# Side-chain swaps in a nanobody against an RNA-binding protein from Nitrososphaeraceae

The surface this nanobody covers is built mainly from a helix face and a neighboring loop, with small and hydrophobic side chains bordered by charged ones. It belongs to an RNA-binding protein from Nitrososphaeraceae, and the sequence shown may be a single domain. All structures here are models, so read every effect on binding as a prediction and not a measurement.

Target sequence: MLCSKSIIALHQNRIDEASSNMESARMLLEELRISAKDDLYKYVAVAEQELVEAYSLKAIMNGSAIPTMEDLQVSGQSYLTGLLDCVGEVKRLVYDRMRSGKEKDVEALFALMQEIYGSVYPFAVYDNVVSGLRKKLDVARMLIEDVRAFVTEEKRRKVMISALDEFRTKLT

Starting nanobody: DVQLVESGGGLVQPGGSLRLSCAASESSFRILAMAWYRQGPGEQRELVAVINLFGDTDYADSVKGRFTISRDNAKNMVYLLMSNLRPEDTAVYYCNRENGTPWGQGTQVTVSS

Predicted structure:
Amino acid sequence: MLCSKSIIALHQNRIDEASSNMESARMLLEELRISAKDDLYKYVAVAEQELVEAYSLKAIMNGSAIPTMEDLQVSGQSYLTGLLDCVGEVKRLVYDRMRSGKEKDVEALFALMQEIYGSVYPFAVYDNVVSGLRKKLDVARMLIEDVRAFVTEEKRRKVMISALDEFRTKLT
Amino acid sequence: DVQLVESGGGLVQPGGSLRLSCAASESSFRILAMAWYRQGPGEQRELVAVINLFGDTDYADSVKGRFTISRDNAKNMVYLLMSNLRPEDTAVYYCNRENGTPWGQGTQVTVSS
Repeated sequence: MLCSKSIIALHQNRIDEASSNMESARMLLEELRISAKDDLYKYVAVAEQELVEAYSLKAIMNGSAIPTMEDLQVSGQSYLTGLLDCVGEVKRLVYDRMRSGKEKDVEALFALMQEIYGSVYPFAVYDNVVSGLRKKLDVARMLIEDVRAFVTEEKRRKVMISALDEFRTKLT
Repeated sequence: DVQLVESGGGLVQPGGSLRLSCAASESSFRILAMAWYRQGPGEQRELVAVINLFGDTDYADSVKGRFTISRDNAKNMVYLLMSNLRPEDTAVYYCNRENGTPWGQGTQVTVSS
């Protein structure tokens, strides 16, 4: 819940609010770990996954290093799945940056989506240990292809606009 | 995590130029921001320049206007072009991700007549 609010705030450039929500979520996660029983362990994993997603998005927005598994003190399973969920948030960021005219950022963010996918992909052979990893990889791959099509079409539009501008100057 | 190899150091006269290179041993999405640091004789390691994933840069005041950091994300390379070198620029230069460890061997830059 707090991590979702942090992701919304990050997309709205409310960085102080997002950081506060993430720190509160981190504190609540530590309390949950202390009191966790067998049936509560799955809630810890979901909370860790959401924390990874939120902190990773914050770092990506600043162009800074994504936190390590050790920095966040989360399980490897939660880290991998959280990173893949973050690919979806990066796709949203790509569209936002294109709309605001930051096309240089779009290419860097697209490359980053592909890098995250490639770094997690080798762990697909362990799907029986990291439940749902293949499904999230499939989703991430689809998101990457969506952005690829978008970037390709934008490049084609620029070529067409340039050709039309050249044609207009020749008529004057 | 990622092994980083610095190169391009050497002996140069005051006013000269050098280009340092930093190669990452493998691709990593964790290398979003990269930096050059330096450590002079008997001194603590200090940040010289930083470049983020988007190409935004920042520099220590002592090197502004003389040093240029750049990156090639496709090749996992970071560069430091040092111009108008001074004796006080003499140091071992290291690249690393921002606030990252471990450190590589570094590359020695010596500015001497």

Numbering is sequential along each chain and follows no antibody scheme. At the start, the binder's CDR1 loop rests Phe29 on target Ile66, Leu83, Ile116 and Ser119, and Leu32 on target Ile60, Ser64, Ala65 and Leu112. In CDR2, binder residues 52 to 54 gather around target Gly63. Each round applies swaps to the baseline, the best design so far, and is compared with it.

Round 1. S28I replaces a CDR1 serine that only grazes target Glu115. The swap is computed to be unfavorable, and the baseline stays. The variant has no reliable binding pose, so its contacts cannot be read. A hydrophobic side chain may be poorly suited to a spot beside a carboxylate.

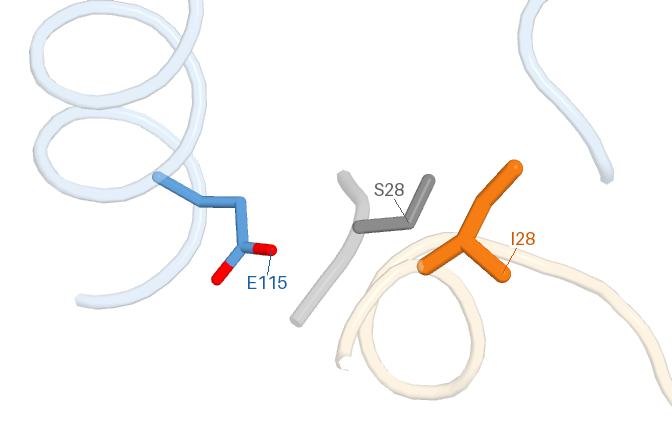
S28I beside target Glu115, with the old side chain in gray, the new one in orange and target residues in blue. In every panel, a dashed line is a polar contact in that particular model; the text counts only contacts that most of the models share.

Round 2. In S27P+S28D+F54T+R97Q, both serines brush target Glu115, Phe54 lies against target Gly63, Asp105, Ala108 and Leu109, and the binder's Arg97 in CDR3 has no lasting contact. The set is predicted to be deleterious and is dropped. No dependable pose emerges. Threonine offers much less packing surface than phenylalanine, and Asp28 could repel Glu115, but neither effect is isolated.

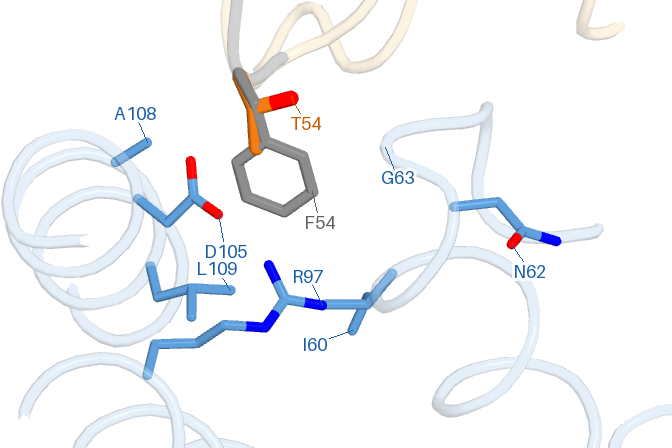
F54T, overlaid on the earlier design's pose, near target Gly63, Asp105, Ala108 and Leu109.

Round 3. S27K+R30N+L32P+F54W changes two marginal residues, Ser27 by target Glu115 and Arg30 by target Ala65, along with the well-packed Leu32 and Phe54. The result is computed to be unfavorable, so nothing carries forward. The binder's placement is uncertain. Proline may bend CDR1 awkwardly, or tryptophan may be too wide for the site Phe54 fills.

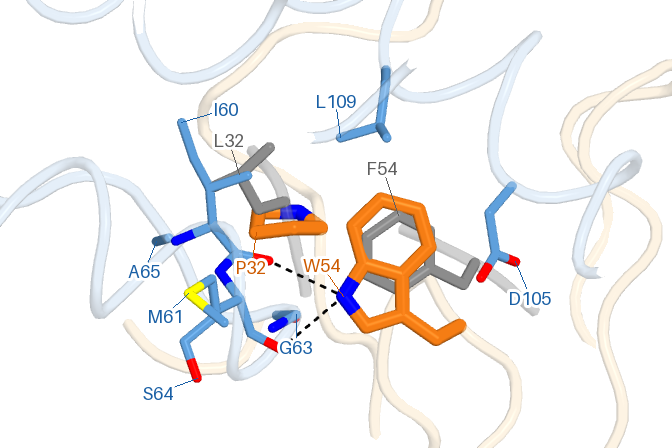
F54W and L32P with target Ile60, Gly63, Ser64, Ala65 and Leu109.

Round 4. A33P alters a CDR1 alanine in faint contact with target Gly63 and Ser64. This swap is predicted to be beneficial and enters the baseline. Pro33 packs against target Ser64 and Ala65, and its ring probably both adds surface and restricts the backbone. Other contacts differ in this model too. Binder Ile31 sits on target Ala111, Leu112 and Glu115, while Phe29 has no persistent contact and Leu32 only skims Ala65. Binder Asp56 forms a salt bridge with target Lys104, which also hydrogen-bonds to the backbone of Phe54.

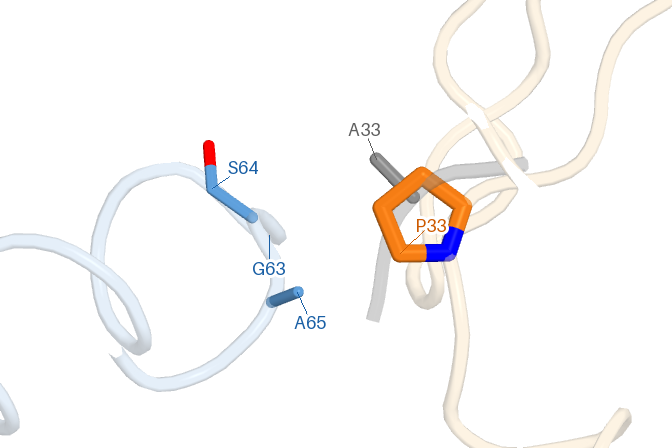
A33P next to target Gly63, Ser64 and Ala65.

Round 5. S28I+R30L+I31M+L32G rewrites much of CDR1. Ser28, Arg30 and Leu32 lightly touch target Glu115, Ala111 and Ala65, respectively, while Ile31 packs on the helix. Together the swaps are computed to be unfavorable and are discarded. Met31 merely grazes Ala65, Gly32 skims the target loop, and Ile28 has no steady partner. Leu30 now meets Glu115, and Phe29 meets Ala108 and Ala111. CDR1 seems to have shifted, and its new contacts may not repay the loss of Ile31's packing.

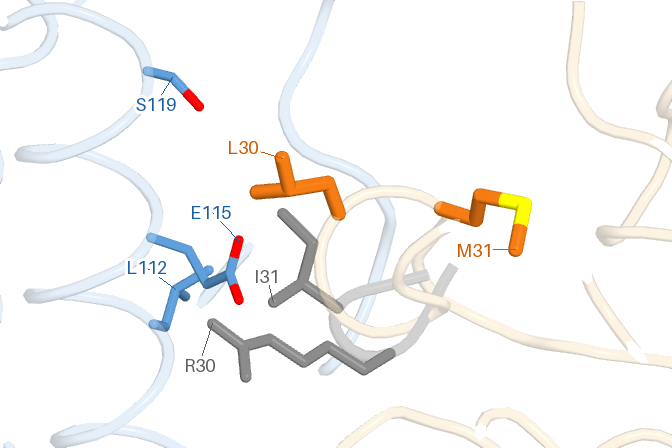
I31M and R30L, with the old binder overlaid on the new pose, near target Leu112, Glu115 and Ser119.

Round 6. L32P+N52G+L53Y+F54W takes in the lightly engaged Leu32 and the center of CDR2. Asn52 hydrogen-bonds to the backbone of target Asn62, Leu53 shares a backbone hydrogen bond with Gly63 and packs on Ala108, and Phe54 spans the loop and helix. The prediction is strongly deleterious, and the baseline holds. No convincing pose remains. Removing one side chain while enlarging the next two plausibly spoils CDR2's fit.

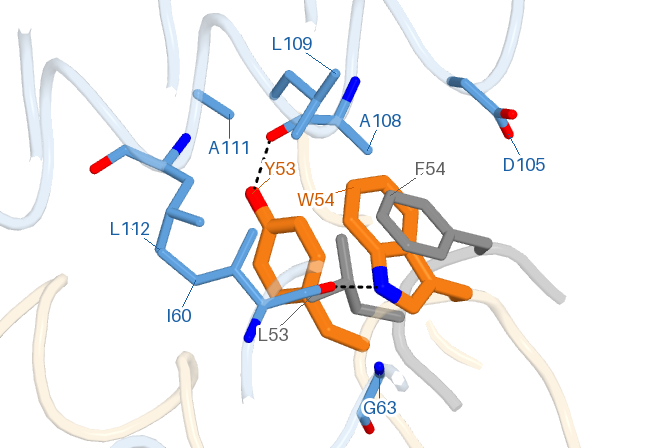
F54W and L53Y among target Ile60, Gly63, Ala108, Leu109 and Leu112.

Round 7. R30T+N52D+F54L+D56F replaces Arg30, at the edge of target Ala111, and three firmer contacts: Asn52 on the target loop, Phe54 between loop and helix, and Asp56 paired with Lys104. This variant is computed to be highly unfavorable and is set aside. Its pose is unresolved, but chemistry suggests possible costs. Aspartate cannot donate asparagine's hydrogen bond, leucine lacks the flat ring, and Phe56 cannot form a salt bridge.

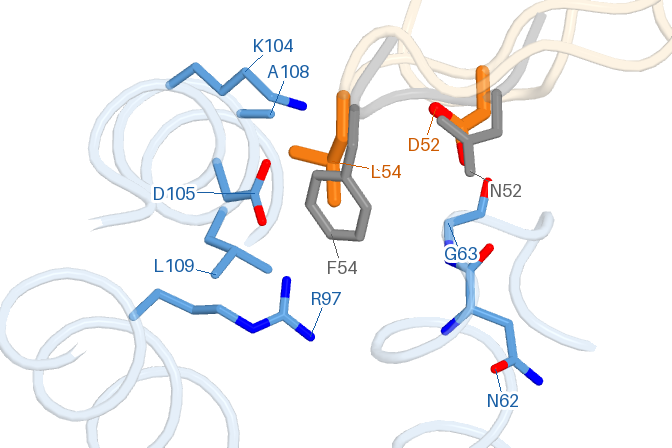
F54L and N52D, overlaid on the earlier design's pose, near target Asn62, Gly63, Lys104 and Ala108.

Round 8. I31R+N52Y+L53M+F54N changes Ile31, which rests on target Ala111, Leu112 and Glu115, and all three CDR2 residues around Gly63. A large deleterious effect is predicted, leaving the baseline in place. The model cannot position the binder with confidence. Putting charged or polar groups where Ile31 and Phe54 cover nonpolar surface is a likely cost, though no single swap can be blamed.

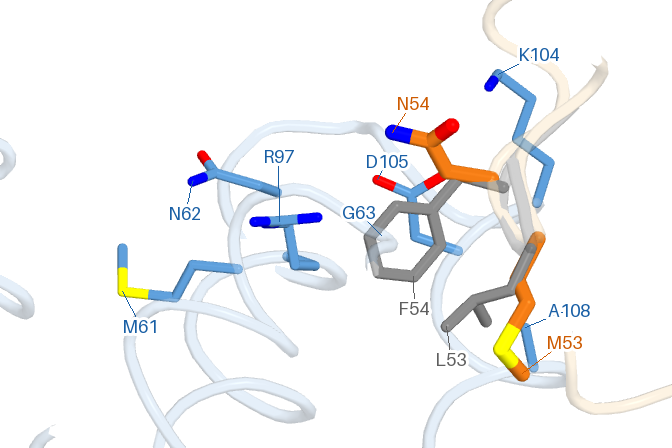
F54N and L53M, overlaid on the earlier design's pose, near target Gly63, Asp105 and Ala108.

Round 9. R30L acts alone on the arginine that brushes target Ala111. It is computed to be unfavorable and is not kept. Leu30 touches Ala111 just as lightly. Binder Ile31 loses its packing on that alanine, while Phe54 gains contact with target Asn62. The leucine may unsettle its neighbor, but these small changes do not clearly explain the result.

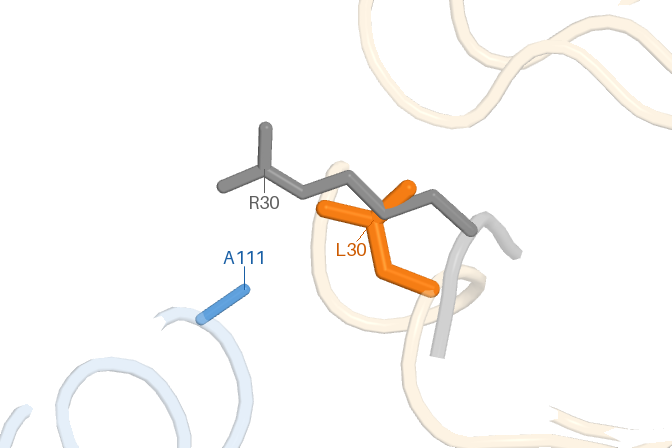
R30L beside target Ala111.

Round 10. S28I+I31M+P33Q+T101G involves Ser28 at the fringe of target Glu115, Ile31 on the helix, Pro33 on Ser64 and Ala65, and Thr101, a CDR3 residue without a regular partner. The combination is predicted to be deleterious, so the baseline continues. There is no trustworthy pose to inspect. Exchanging two compact, packed side chains for flexible ones could loosen CDR1.

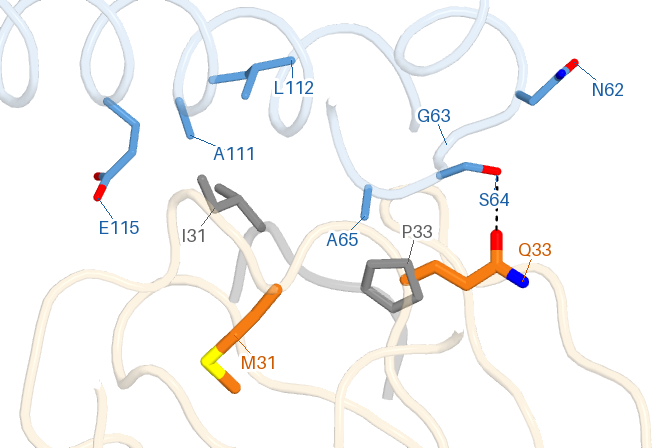
P33Q and I31M with target Ser64, Ala65, Ala111, Leu112 and Glu115.

Round 11. G55S adds a side chain at a CDR2 position with no sustained target contact. The swap is predicted to be neutral, and the baseline keeps glycine. Ser55 finds no steady partner either, which probably explains why it matters so little.

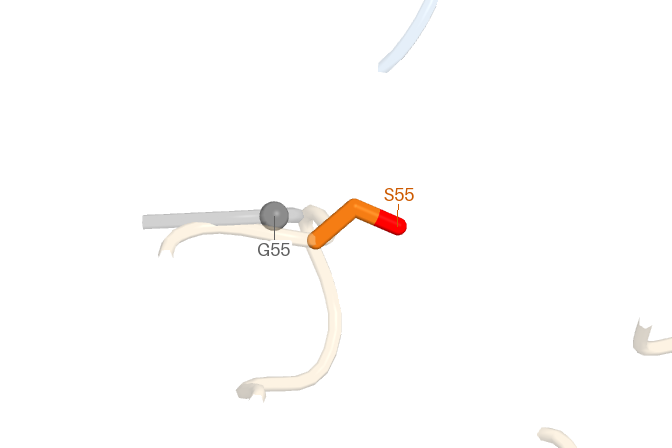
G55S, with no target residue close enough to be drawn.

Round 12. R30W+I31V+L53Y+F54Y changes Arg30 beside target Ala111, Ile31 on the helix, and Leu53 and Phe54, both against Gly63 and Ala108. The net effect is predicted to be neutral, and the set is not adopted. Trp30 packs on Ala111, but the smaller Val31 retains only Glu115. Tyr53 trades Ala108 for Ser64 and Leu112, and hydrogen-bonds to the Ser64 backbone. Tyr54 keeps the old ring's packing, adds Ile60 and hydrogen-bonds to that residue's backbone. Gains and losses may be canceling.

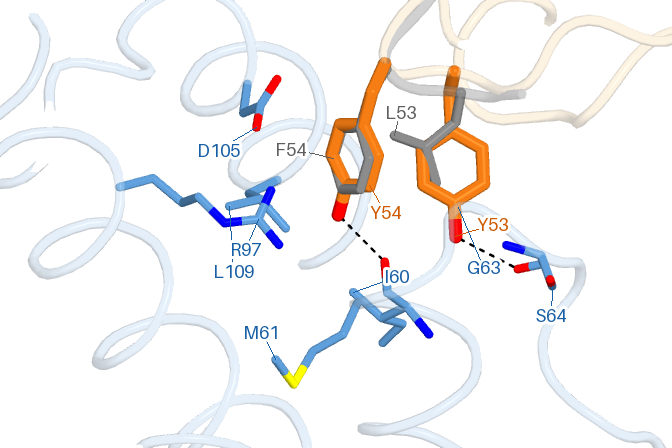
F54Y and L53Y near target Ile60, Gly63, Ser64, Asp105 and Leu109.

Round 13. L32K+P33L+N52H+D56L replaces Leu32 and Pro33 by target Ala65, Asn52 with its hydrogen bond to Asn62, and Asp56 with its salt bridge to Lys104. The outcome is computed to be very unfavorable, and the swaps are dropped. No credible pose is found. Losing both the proline's rigidity and the charge pair is one plausible cause.

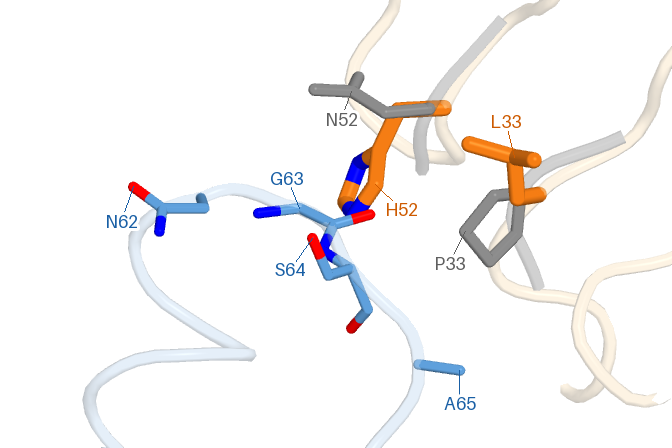
N52H and P33L, overlaid on the earlier design's pose, along target Asn62, Gly63, Ser64 and Ala65.

Round 14. F29L+I31F+F54Y+G55S combines two positions lacking steady contacts, Phe29 and Gly55, with Ile31 on target Ala111, Leu112 and Glu115 and Phe54 on Gly63, Asp105, Ala108 and Leu109. The set is predicted to be beneficial, and all four swaps join the baseline. Phe31 covers the same three residues with a larger side chain. Tyr54 preserves the ring's packing and hydrogen-bonds to the backbone of target Ile60, although binder Asn52 loses its bond to Asn62. Leu29 and Ser55 stay unengaged. The two aromatic swaps are the likeliest contributors, but neither is tested alone.

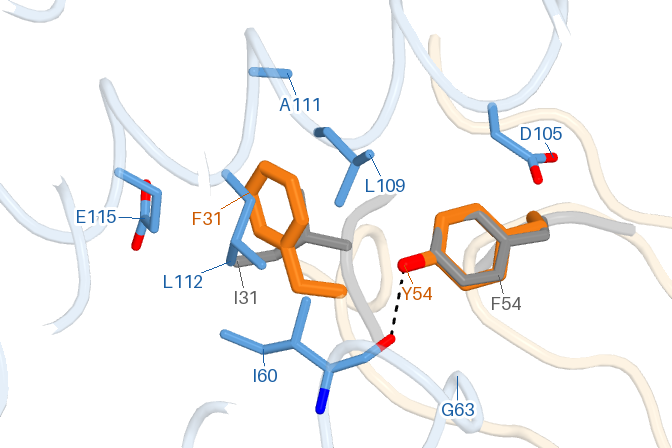
F54Y and I31F with target Ile60, Asp105, Leu109, Ala111, Leu112 and Glu115.

Round 15. L53S puts a small polar residue in place of the leucine lying on target Gly63 and Ala108. It is computed to be sharply unfavorable, so leucine stays. Ser53 makes hydrogen bonds with the Gly63 backbone, and binder Asn52 regains its bond to Asn62, but the packing on Ala108 disappears. Nonpolar coverage of the helix appears to be worth more here than extra hydrogen bonds, which must compete with water.

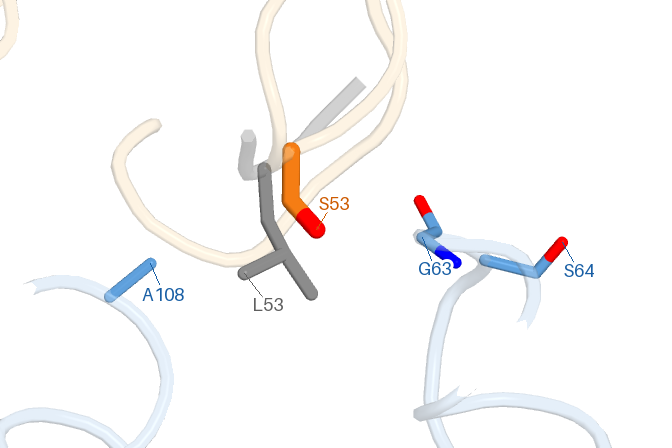
L53S near target Gly63, Ser64 and Ala108.

Round 16. R30I+F31Y+N52T+Y54G changes Arg30 at the margin of target Ala111, Phe31 on the helix, Asn52 against Gly63, and Tyr54 with its broad packing and bond to Ile60. The prediction is severely deleterious, and the baseline is retained. The binding pose is left in doubt. Glycine removes the whole ring at position 54, an obvious suspect, though the other swaps may contribute.

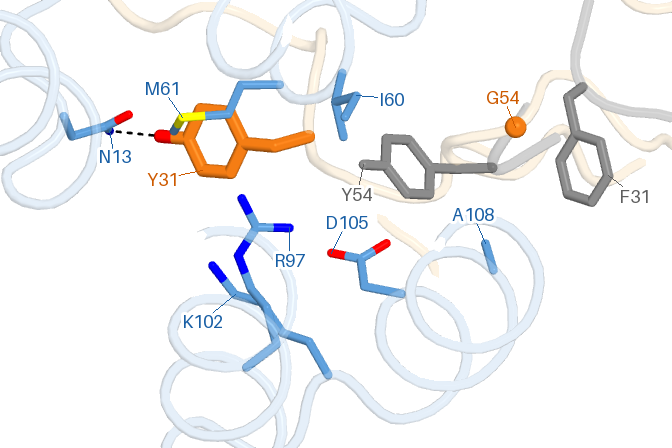
Y54G and F31Y with target Ile60, Met61, Asp105 and Ala108.

Round 17. L53M exchanges the leucine on target Gly63 and Ala108 for an unbranched hydrophobic residue. This is computed to be favorable and becomes the baseline. Met53 gives up Gly63, keeps Ala108 and reaches Leu112. Its longer, flexible chain probably fits the nonpolar helix face better. The same swap appears in round 8, a reminder that a combination's outcome says little about each member.

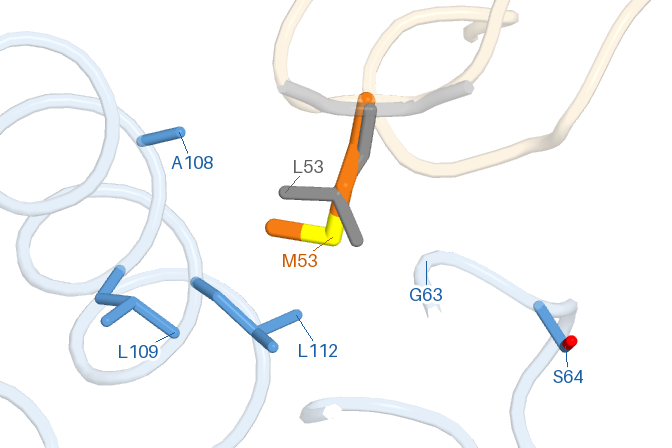
L53M among target Gly63, Ser64, Ala108, Leu109 and Leu112.

The best design overall is that of round 17, carrying F29L+I31F+A33P+L53M+F54Y+G55S. It is predicted to be far more favorable than the start, with moderate confidence in the modeled interface.

Final nanobody: DVQLVESGGGLVQPGGSLRLSCAASESSLRFLPMAWYRQGPGEQRELVAVINMYSDTDYADSVKGRFTISRDNAKNMVYLLMSNLRPEDTAVYYCNRENGTPWGQGTQVTVSS

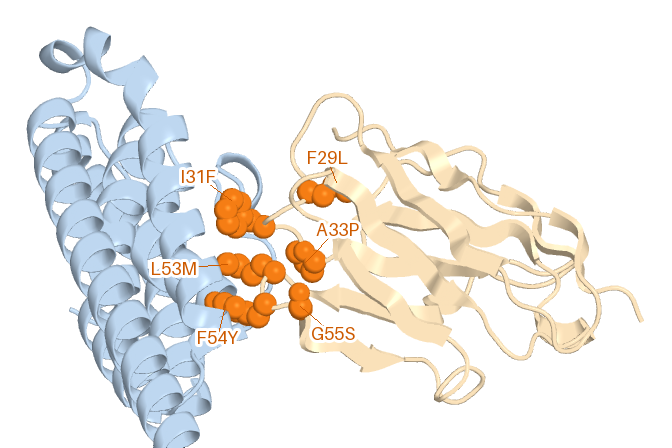
The final complex, with the target in pale blue, the binder in pale orange and side chains that differ from the start as orange spheres.

For this target, the predictions favor nonpolar cover over the helix face and a close fit against the adjoining loop. Single swaps give the clearest guidance: proline at binder position 33 against target Ser64 and Ala65, and a long hydrophobic side chain at 53, with methionine reaching Ala108 and Leu112.

Combined swaps support phenylalanine at binder position 31, over target Ala111, Leu112 and Glu115. They also support a phenylalanine-sized ring at 54, over Gly63, Asp105, Ala108 and Leu109, where tyrosine adds a hydrogen bond to the Ile60 backbone. Binder Asn52 against Gly63 and the acidic Asp56 opposite Lys104 complete the interface. Every variant replacing either is computed to be much less favorable, though always with other swaps present.

The predictions argue against serine at binder position 53, even with its added hydrogen bonds, and against isoleucine at 28 or leucine at 30 on the rim. They also discourage sets of swaps that remove the ring at 54 or enlarge it to tryptophan.